The target is an asparaginase from Bacillota: MKKILLLATGGTIASVEGNEGLVPGLSAEELLNYFSKSSRNLEIDCKILMNIDSTNMQPEHWKEIANAVFNHYDDYDGFVITHGTDTLAYTSSALSYMLQGLRKPVILTGSQVPISFKKTDAKKNVADALRFACEDVGGVFIVFDSRVIIGTRAVKM

The starting design is a 71-residue minibinder: PPSEWERRFRRHEAARRRLARQISRLFREKFRLREQHRRGEITDEELDRLLAEVERQMDEAFEEFERAVSQ

Predicted complex (target, then binder):
């Protein structure tokens, strides 16, 4: 049985609807409840690492994400990072440079619609990411909208 | 001659590339140290001290980057 760590960093996926629009929202336990059926053959732990708008990502946030992977590396078979879609490719490229030589998958994904909404893309994207995180591949990848993309170079800031 | 905006942009690009190389080397070192520890080549205390030293070097690399992009 594979053991996967889900690291939440923010973005629309974990937002909930408040009185004045979308607000930051879901706890680690609440996020896990959405994936209980997808996880029958997986052990999934979830940590809320940070909760920021992906347009505010800075190099220190990339370091924090990379350190979380390092600190938990021996305890898990793969990693899924939920992230806002606006700068998802930039974070993927940065992590690819920072975490060279990985023997386990680190998968970035996100959603355009909150997971709490009925017509969300989040459930499929995360389910696909979790399945790919069980593969015997090393490296940083984006899994989104039924596609797998190898991590790319960091874009200019 | 290139504009001040172009010179500043290229300086920021160079700073980002330098940071990426430094951080990549430092993360490889962290993984190497943990492997040495698993093999019994260093003690728990030595591992903690060496990882703390790598973390200090990472913090210095980020501070250097911030100074370079503030110019």
């Amino acid at each position: 049985m594979k053991k996967i760590l889900l690291l939440a960093t923010g973005g629309t996926i974990a937002s909930v609807e408040g009185n004045e629009g979308l607000v930051p929202g879901l706890s680690a336990e609440e996020l896990l409840n959405y994936f209980s059926k997808s996880s029958r053959n997986l052990e999934i732990d979830c940590k809320i690492l940070m909760n920021i708008d992906s347009t505010n990502m800075q190099p220190e946030h990339w370091k924090e994400i990379a350190n979380a992977v390092f600190n938990h590396y021996d305890d898990y078979d793969g990693f899924v990072i939920t992230h806002g879609t606006d700068t998802l490719a930039y974070t993927s490229s940065a992590l690819s440079y920072m975490l060279q030589g990985l023997r386990k998958p680190v998968i970035l994904t996100g959603s355009q619609v909150p997971i709490s909404f009925k017509k969300t893309d989040a459930k499929k994207n995360v389910a696909d990411a979790l399945r790919f995180a069980c593969e015997d591949v090393g490296g940083v990848f984006i899994v989104f909208d039924s596609r797998v993309i190898i991590g790319t170079r960091a874009v200019k800031m | 001659p290139p504009s001040e905006w172009e010179r500043r942009f290229r300086r920021h690009e160079a700073a980002r590339r330098r940071l990426a190389r430094q951080i990549s080397r430092l993360f490889r070192e962290k993984f190497r140290l943990r492997e040495q520890h698993r093999r019994g080549e260093i003690t728990d205390e030595e591992l903690d001290r060496l990882l703390a030293e790598v973390e200090r070097q990472m913090d210095e690399a980020f501070e250097e980057f911030e100074r370079a992009v503030s110019q």

All structures and outcomes below are computed predictions, plausible but unchecked by experiment.

## Candidate 1: p.Lys30Glu

The swap reverses a charge on the binder's first helix. The starting design, our initial baseline, has no reliable placement on the target, so Lys30 has no assignable partners. The calculation disfavors glutamate. This candidate cannot be placed reliably either, leaving no contacts to explain the result.

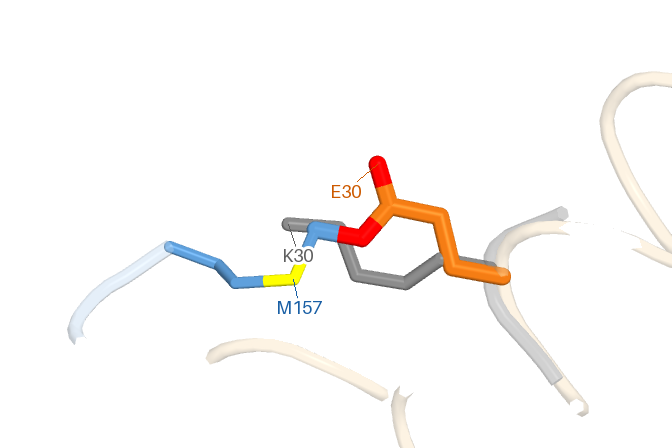
The swap p.Lys30Glu with target Met157, the old binder laid onto the new pose, shows the old side chain in gray, the new in orange and the target residue in blue. Here and below, any dashes link polar atoms that lie close in one sampled model; the text follows the consensus of the predictions, so the two can differ.

## Candidate 2: p.Lys30Ile

The same lysine, still without defined partners, becomes a branched, nonpolar isoleucine. Binding is predicted to be weaker than for the baseline. The docking remains uncertain, as does the reason, and Lys30 stays.

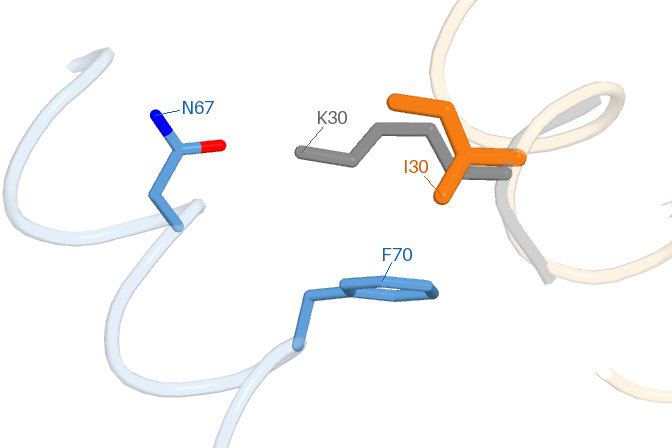
The swap p.Lys30Ile beside target Asn67 and Phe70.

## Candidate 3: p.Phe31Val

Next door, binder Phe31, whose contacts are also unknown, trades its aromatic ring for a small valine. This candidate is disfavored and dropped. Losing nonpolar surface may matter, but there is no settled interface to check that against.

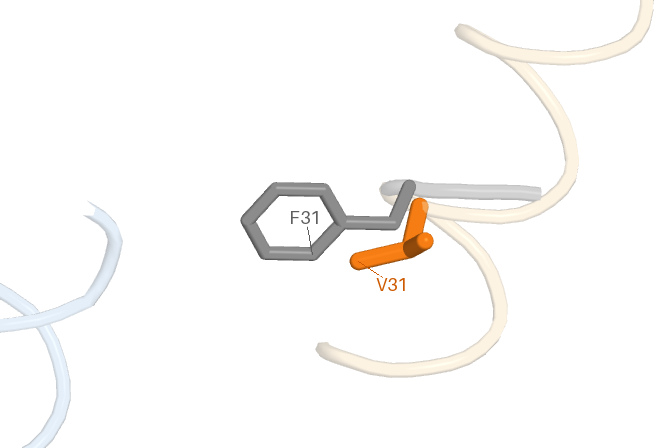
The swap p.Phe31Val, with the old binder laid onto the new pose and no target residue near enough to draw.

## Candidate 4: p.Ala20Leu

Ala20, on the first helix and without assignable contacts, grows into leucine. The candidate is predicted to bind more tightly and becomes the baseline. The binder now has a defined position, with Leu20 against target Trp62, Ala94, Tyr97 and Met98. Leucine probably anchors the helix by reaching a hydrophobic patch that alanine is too short to fill.

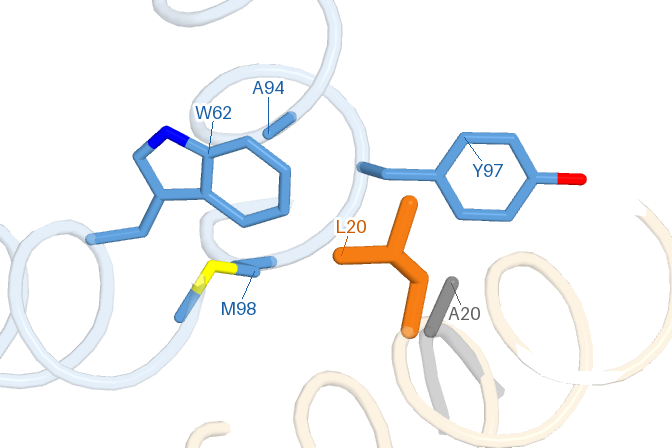
The swap p.Ala20Leu among target Trp62, Ala94, Tyr97 and Met98.

## Candidate 5: p.Arg38Lys

Late in the first helix, Arg38 forms a salt bridge with target Asp74. Replacing it with lysine is favored by the calculation, and the swap is carried forward. Lys38 makes the same bridge, so the contacts do not explain the gain.

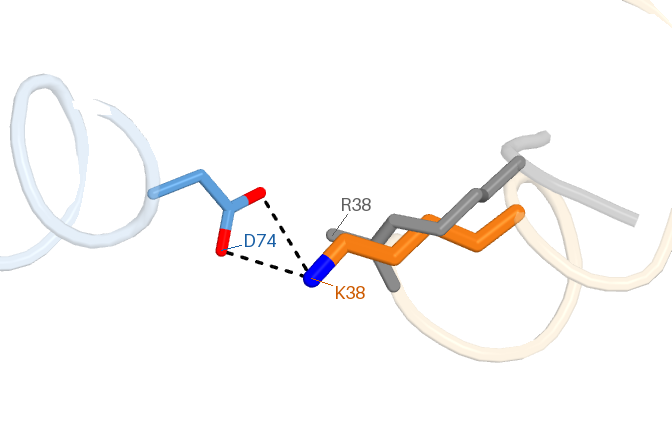
The swap p.Arg38Lys opposite target Asp74.

## Candidate 6: p.Leu20Ala

Binder Leu20, now resting on target Trp62, Tyr97 and Met98, returns to alanine. The design is predicted to bind more weakly, so leucine stays. Ala20 keeps no lasting contact with the target, which supports the idea that this position needs nonpolar reach.

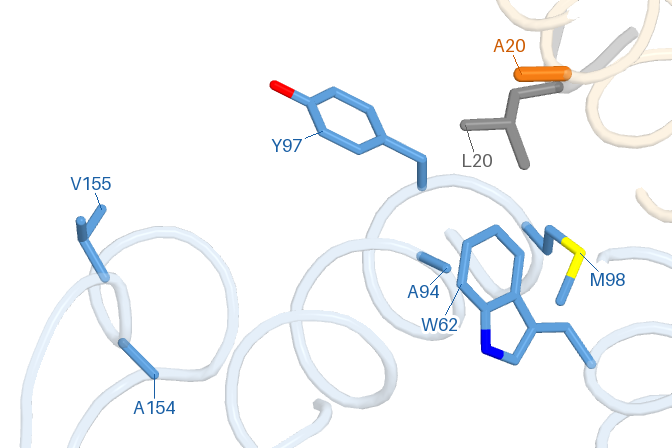
The swap p.Leu20Ala with target residues including Trp62, Ala94, Tyr97 and Met98.

## Candidate 7: p.Leu19Met

Leu19, on the first helix, leans on target Pro59 and is exchanged for the more flexible methionine. Predicted binding is essentially unchanged, and the baseline stands. Met19 only grazes target Trp62. Elsewhere, binder Ser24 loses its hydrogen bond to target Gln100, and binder Phe62 leaves target Glu60, suggesting that these contacts carry little weight here.

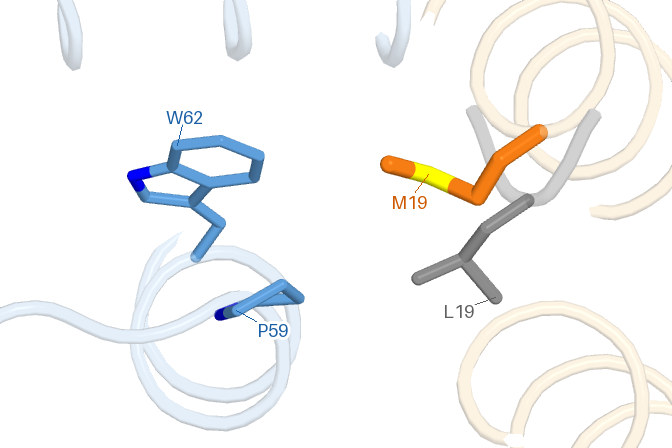
The swap p.Leu19Met near target Pro59 and Trp62.

## Candidate 8: p.Arg34Tyr

Arg34, on the first helix, lies against target Phe70, hydrogen-bonds to its backbone and forms a salt bridge with target Asp74. Tyrosine in its place is disfavored and is not kept. Tyr34 touches both residues and hydrogen-bonds to Asp74, while binder Trp5 gains contacts with target Met57 and Thr87, and binder Glu6 with target Tyr90. A rigid ring may suit this site less than a flexible polar chain, despite the added contacts.

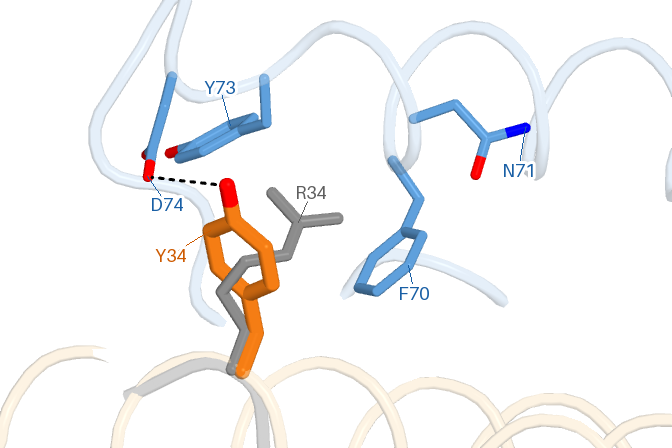
The swap p.Arg34Tyr with target Phe70, Asn71, Tyr73 and Asp74.

## Candidate 9: p.Lys30Glu

In the present baseline, binder Lys30 hydrogen-bonds to target Asn67 and lies along target Phe70. With glutamate there, the design is predicted to bind far more weakly and is discarded. It no longer docks in a dependable way. Lysine probably fits because it combines a long nonpolar stem with a hydrogen-bond donor, a pairing that neither glutamate nor isoleucine offers.

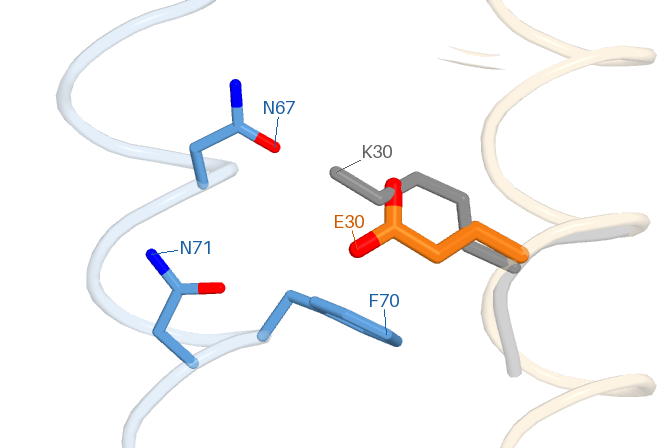
The swap p.Lys30Glu, laid onto the earlier design's pose, with target Asn67, Phe70 and Asn71.

## Candidate 10: p.Glu66Asp

On the binder's second helix, Glu66 sits close to the like charge of target Glu60. Shortening it to aspartate makes no appreciable difference to the calculation, so Glu66 remains. Asp66 has no persistent partner, and binder Arg28 gains a hydrogen bond to target Gln100. The repulsion apparently costs little, perhaps because water screens it.

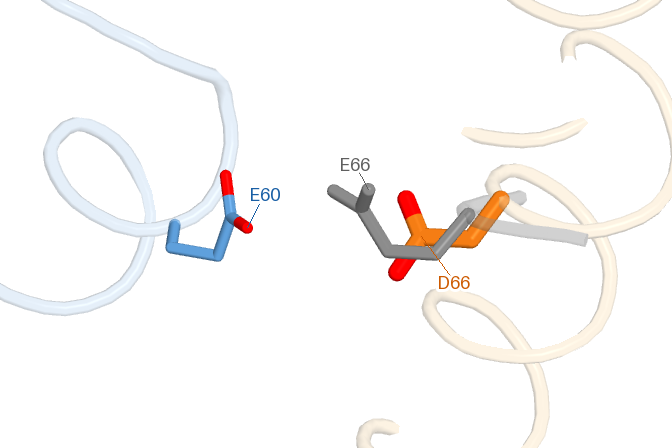
The swap p.Glu66Asp near target Glu60.

## Candidate 11: p.Leu19Phe, p.Lys30Ala and p.Phe31Met

Three residues of the first helix change together. Leu19 touches target Pro59, Lys30 engages target Asn67 and Phe70, and Phe31 meets target Phe70 and Tyr73. The combination is strongly disfavored, and the baseline holds. The binder loses its defined placement. Stripping the contacts around target Phe70 is a plausible cause, but no single swap can be blamed.

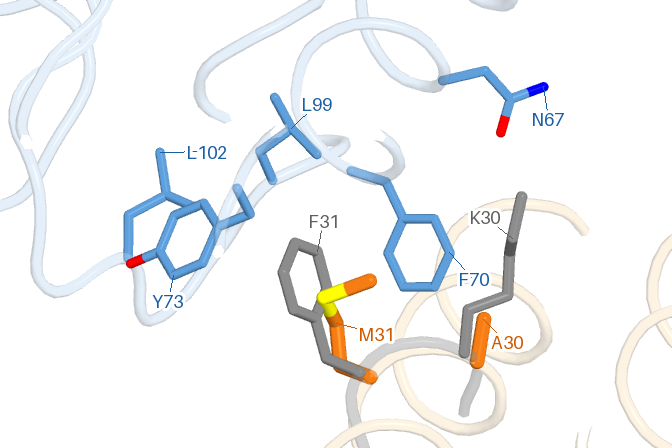
The swaps p.Phe31Met and p.Lys30Ala, laid onto the earlier design's pose, with target Asn67, Phe70, Tyr73, Leu99 and Leu102.

## Candidate 12: p.Ser24Arg

Midway along the first helix, Ser24 hydrogen-bonds to target Gln100 and the backbone of target Tyr97. The arginine version is predicted to bind more tightly and takes over as the baseline. Arg24 keeps a hydrogen bond to Gln100 and lies against both residues, while binder Phe27 picks up target Lys63. The longer chain likely helps by adding packing while remaining a donor.

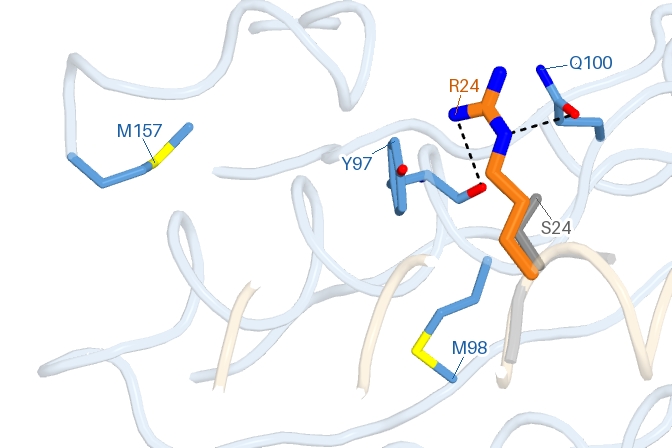
The swap p.Ser24Arg with target Tyr97, Met98, Gln100 and Met157.

## Candidate 13: p.Phe27Thr

Phe27, on the first helix, nestles among target Lys63, Ala66, Asn67, Phe70 and Leu99. Swapping it for threonine gives much weaker predicted binding, so the ring is retained. The candidate has no trustworthy docking position. Small, polar threonine presumably leaves a central site unfilled, and its branching is also less suited to a helix.

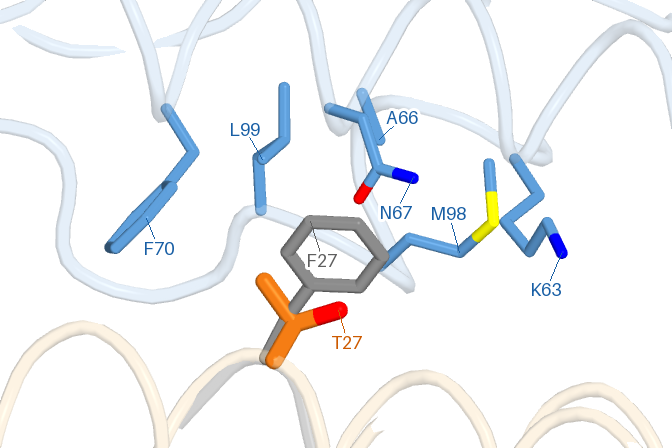
The swap p.Phe27Thr among target Lys63, Ala66, Asn67, Phe70, Met98 and Leu99.

## Candidate 14: p.Arg24Met

Binder Arg24, which lies against target Tyr97 and Gln100 and hydrogen-bonds to the latter, becomes methionine. The calculation heavily disfavors this, and arginine stays. Met24 touches target Tyr97 and Met98 without a hydrogen bond. Binder Leu20 loses those same residues, binder Phe27 loses target Phe70, and binder Phe31 gains target Leu99 and Leu102. Without a polar group at position 24, the helix seems to shift off its anchors.

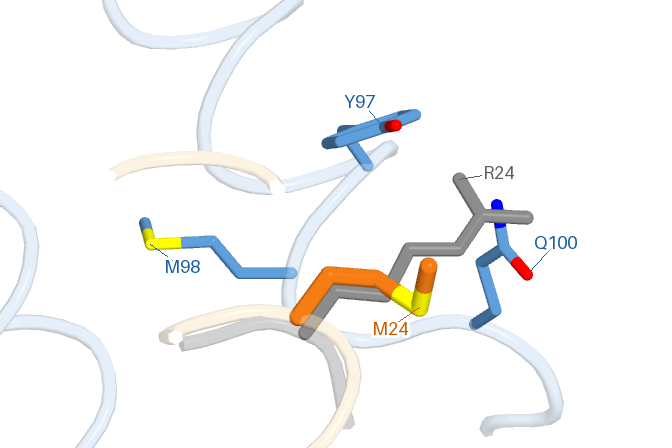
The swap p.Arg24Met beside target Tyr97, Met98 and Gln100.

## Candidate 15: p.Phe62Leu

Phe62, on the binder's second helix, covers target Pro59, Glu60 and Lys63. With leucine instead, the design is predicted to bind more tightly, making it the new baseline. Leu62 keeps the same partners. Binder Arg24 and Glu55 gain hydrogen bonds to target Tyr97 and Asn67, respectively, and binder Phe65 reaches target Pro59, although binder Phe27 leaves target Lys63. The smaller side chain may let the helices settle better.

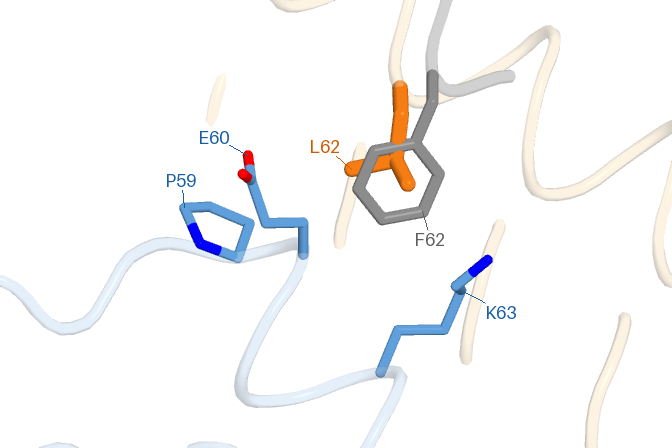
The swap p.Phe62Leu against target Pro59, Glu60 and Lys63.

## Candidate 16: p.Arg24Ser

Binder Arg24, now touching and hydrogen-bonding to both target Tyr97 and Gln100, reverts to serine. The calculation has no clear preference, so the baseline keeps arginine. Ser24 contacts Tyr97 and hydrogen-bonds to its backbone. Binder Leu20 gains target Ala94, while binder Arg16 loses target Trp62. Arginine's earlier advantage appears to depend on context, and the steadier requirement is probably hydrogen bonding, which serine supplies and methionine does not.

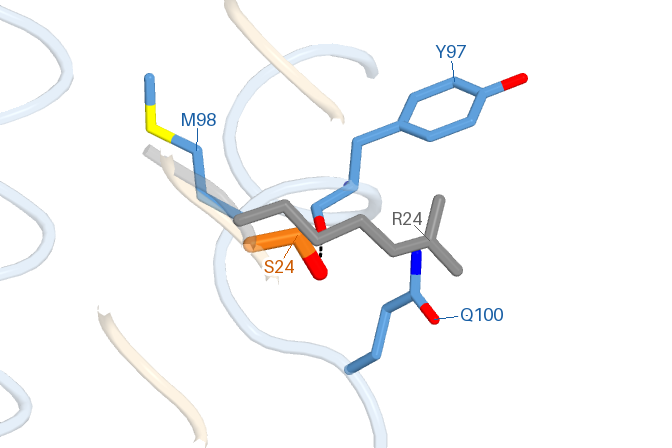
The swap p.Arg24Ser beside target Tyr97, Met98 and Gln100.

## Candidate 17: p.Glu13Arg, p.Arg34Gln and p.Glu46Gln

Glu13 on the first helix and Glu46 on the second have no stable target partners, whereas binder Arg34 engages target Phe70 and Asp74. The three swaps together are favored, and all enter the baseline. Arg13 brushes target Lys156 and Met157, and Gln46 stays free. Gln34 still rests on Phe70 but gives up the backbone hydrogen bond and the salt bridge.

Elsewhere, binder Trp5 settles against target Thr55, Thr87 and Tyr90, and binder Arg24 loses its hydrogen bond to target Gln100. No swap can be credited alone, but the salt bridge at position 34 seems dispensable in this combination.

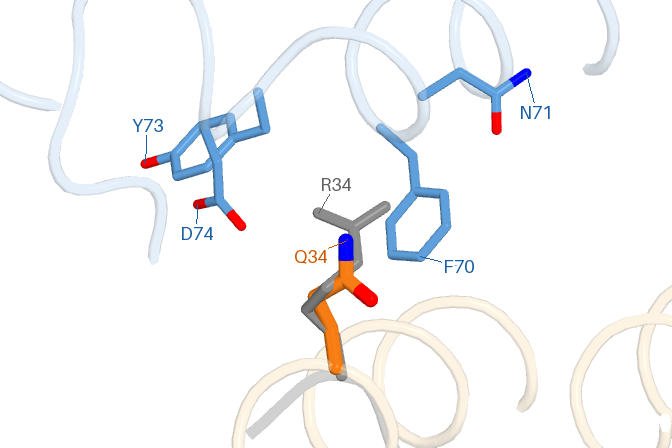
The swap p.Arg34Gln with target Phe70, Asn71, Tyr73 and Asp74.

## Candidate 18: p.Phe31Tyr

Binder Phe31, lying against target Phe70 and Tyr73, acquires a hydroxyl group. Weaker binding is predicted, and the swap is dropped. Tyr31 only skims Phe70. Binder Arg24, Lys38 and Leu51 lose their packing against target Met98, Asp74 and Phe70, respectively, while binder Ile23 gains target Lys63. The hydroxyl may be hard to accommodate in this largely nonpolar site, displacing the ring.

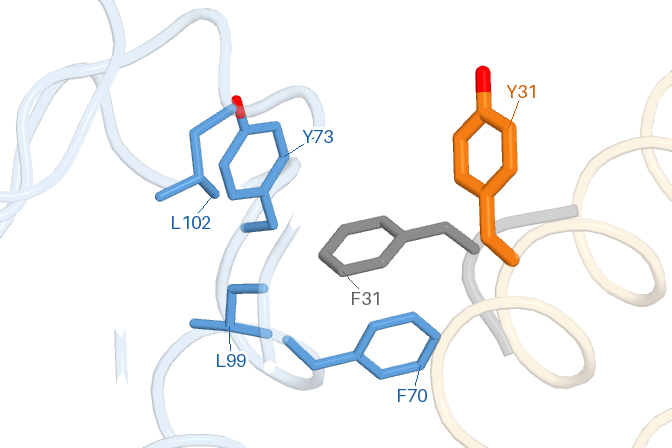
The swap p.Phe31Tyr among target Phe70, Tyr73, Leu99 and Leu102.

## What this target wants from a binder

The best design is candidate 17, which carries p.Glu13Arg, p.Ala20Leu, p.Ser24Arg, p.Arg34Gln, p.Arg38Lys, p.Glu46Gln and p.Phe62Leu. It is predicted to bind far more tightly than the starting design, through a confidently modelled interface.

Its sequence is: PPSEWERRFRRHRAARRRLLRQIRRLFREKFRLQEQHKRGEITDEQLDRLLAEVERQMDEALEEFERAVSQ

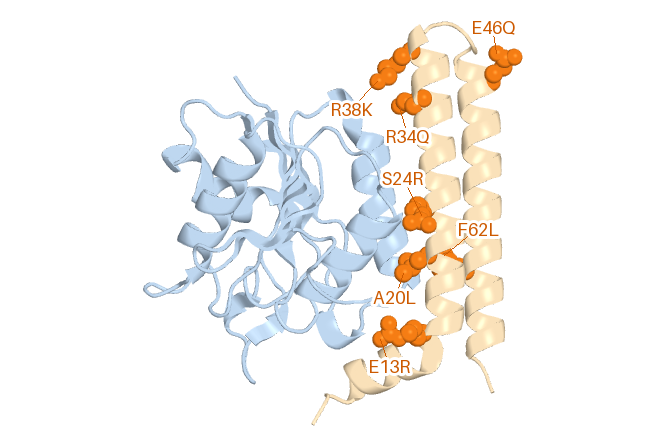
The whole final complex, with the target in pale blue, the binder in pale orange and side chains that differ from the start as orange spheres.

The predictions favor hydrophobic anchors along the binder's first helix: Leu20 on target Tyr97, Met98 and Met157; Phe27 on target Ala66, Asn67, Phe70 and Leu99; and Phe31 on target Phe70 and Tyr73. On the second helix, leucine is preferred to phenylalanine at position 62. Binder Trp5 and Phe9 extend the interface over target Tyr90, and binder Glu55 and Asp59 form salt bridges with target Lys63, though no swap tests them.

Around the anchors, the predictions favor polar side chains: a hydrogen-bond donor at position 24 for target Tyr97, lysine at 30 for target Asn67, and lysine at 38 for target Asp74. Position 34 accommodates arginine or, alongside other swaps, glutamine. The calculation argues against shrinking the anchors at 20, 27 and 31, placing tyrosine at 31 or 34, using methionine at 24, and making position 30 acidic or purely nonpolar.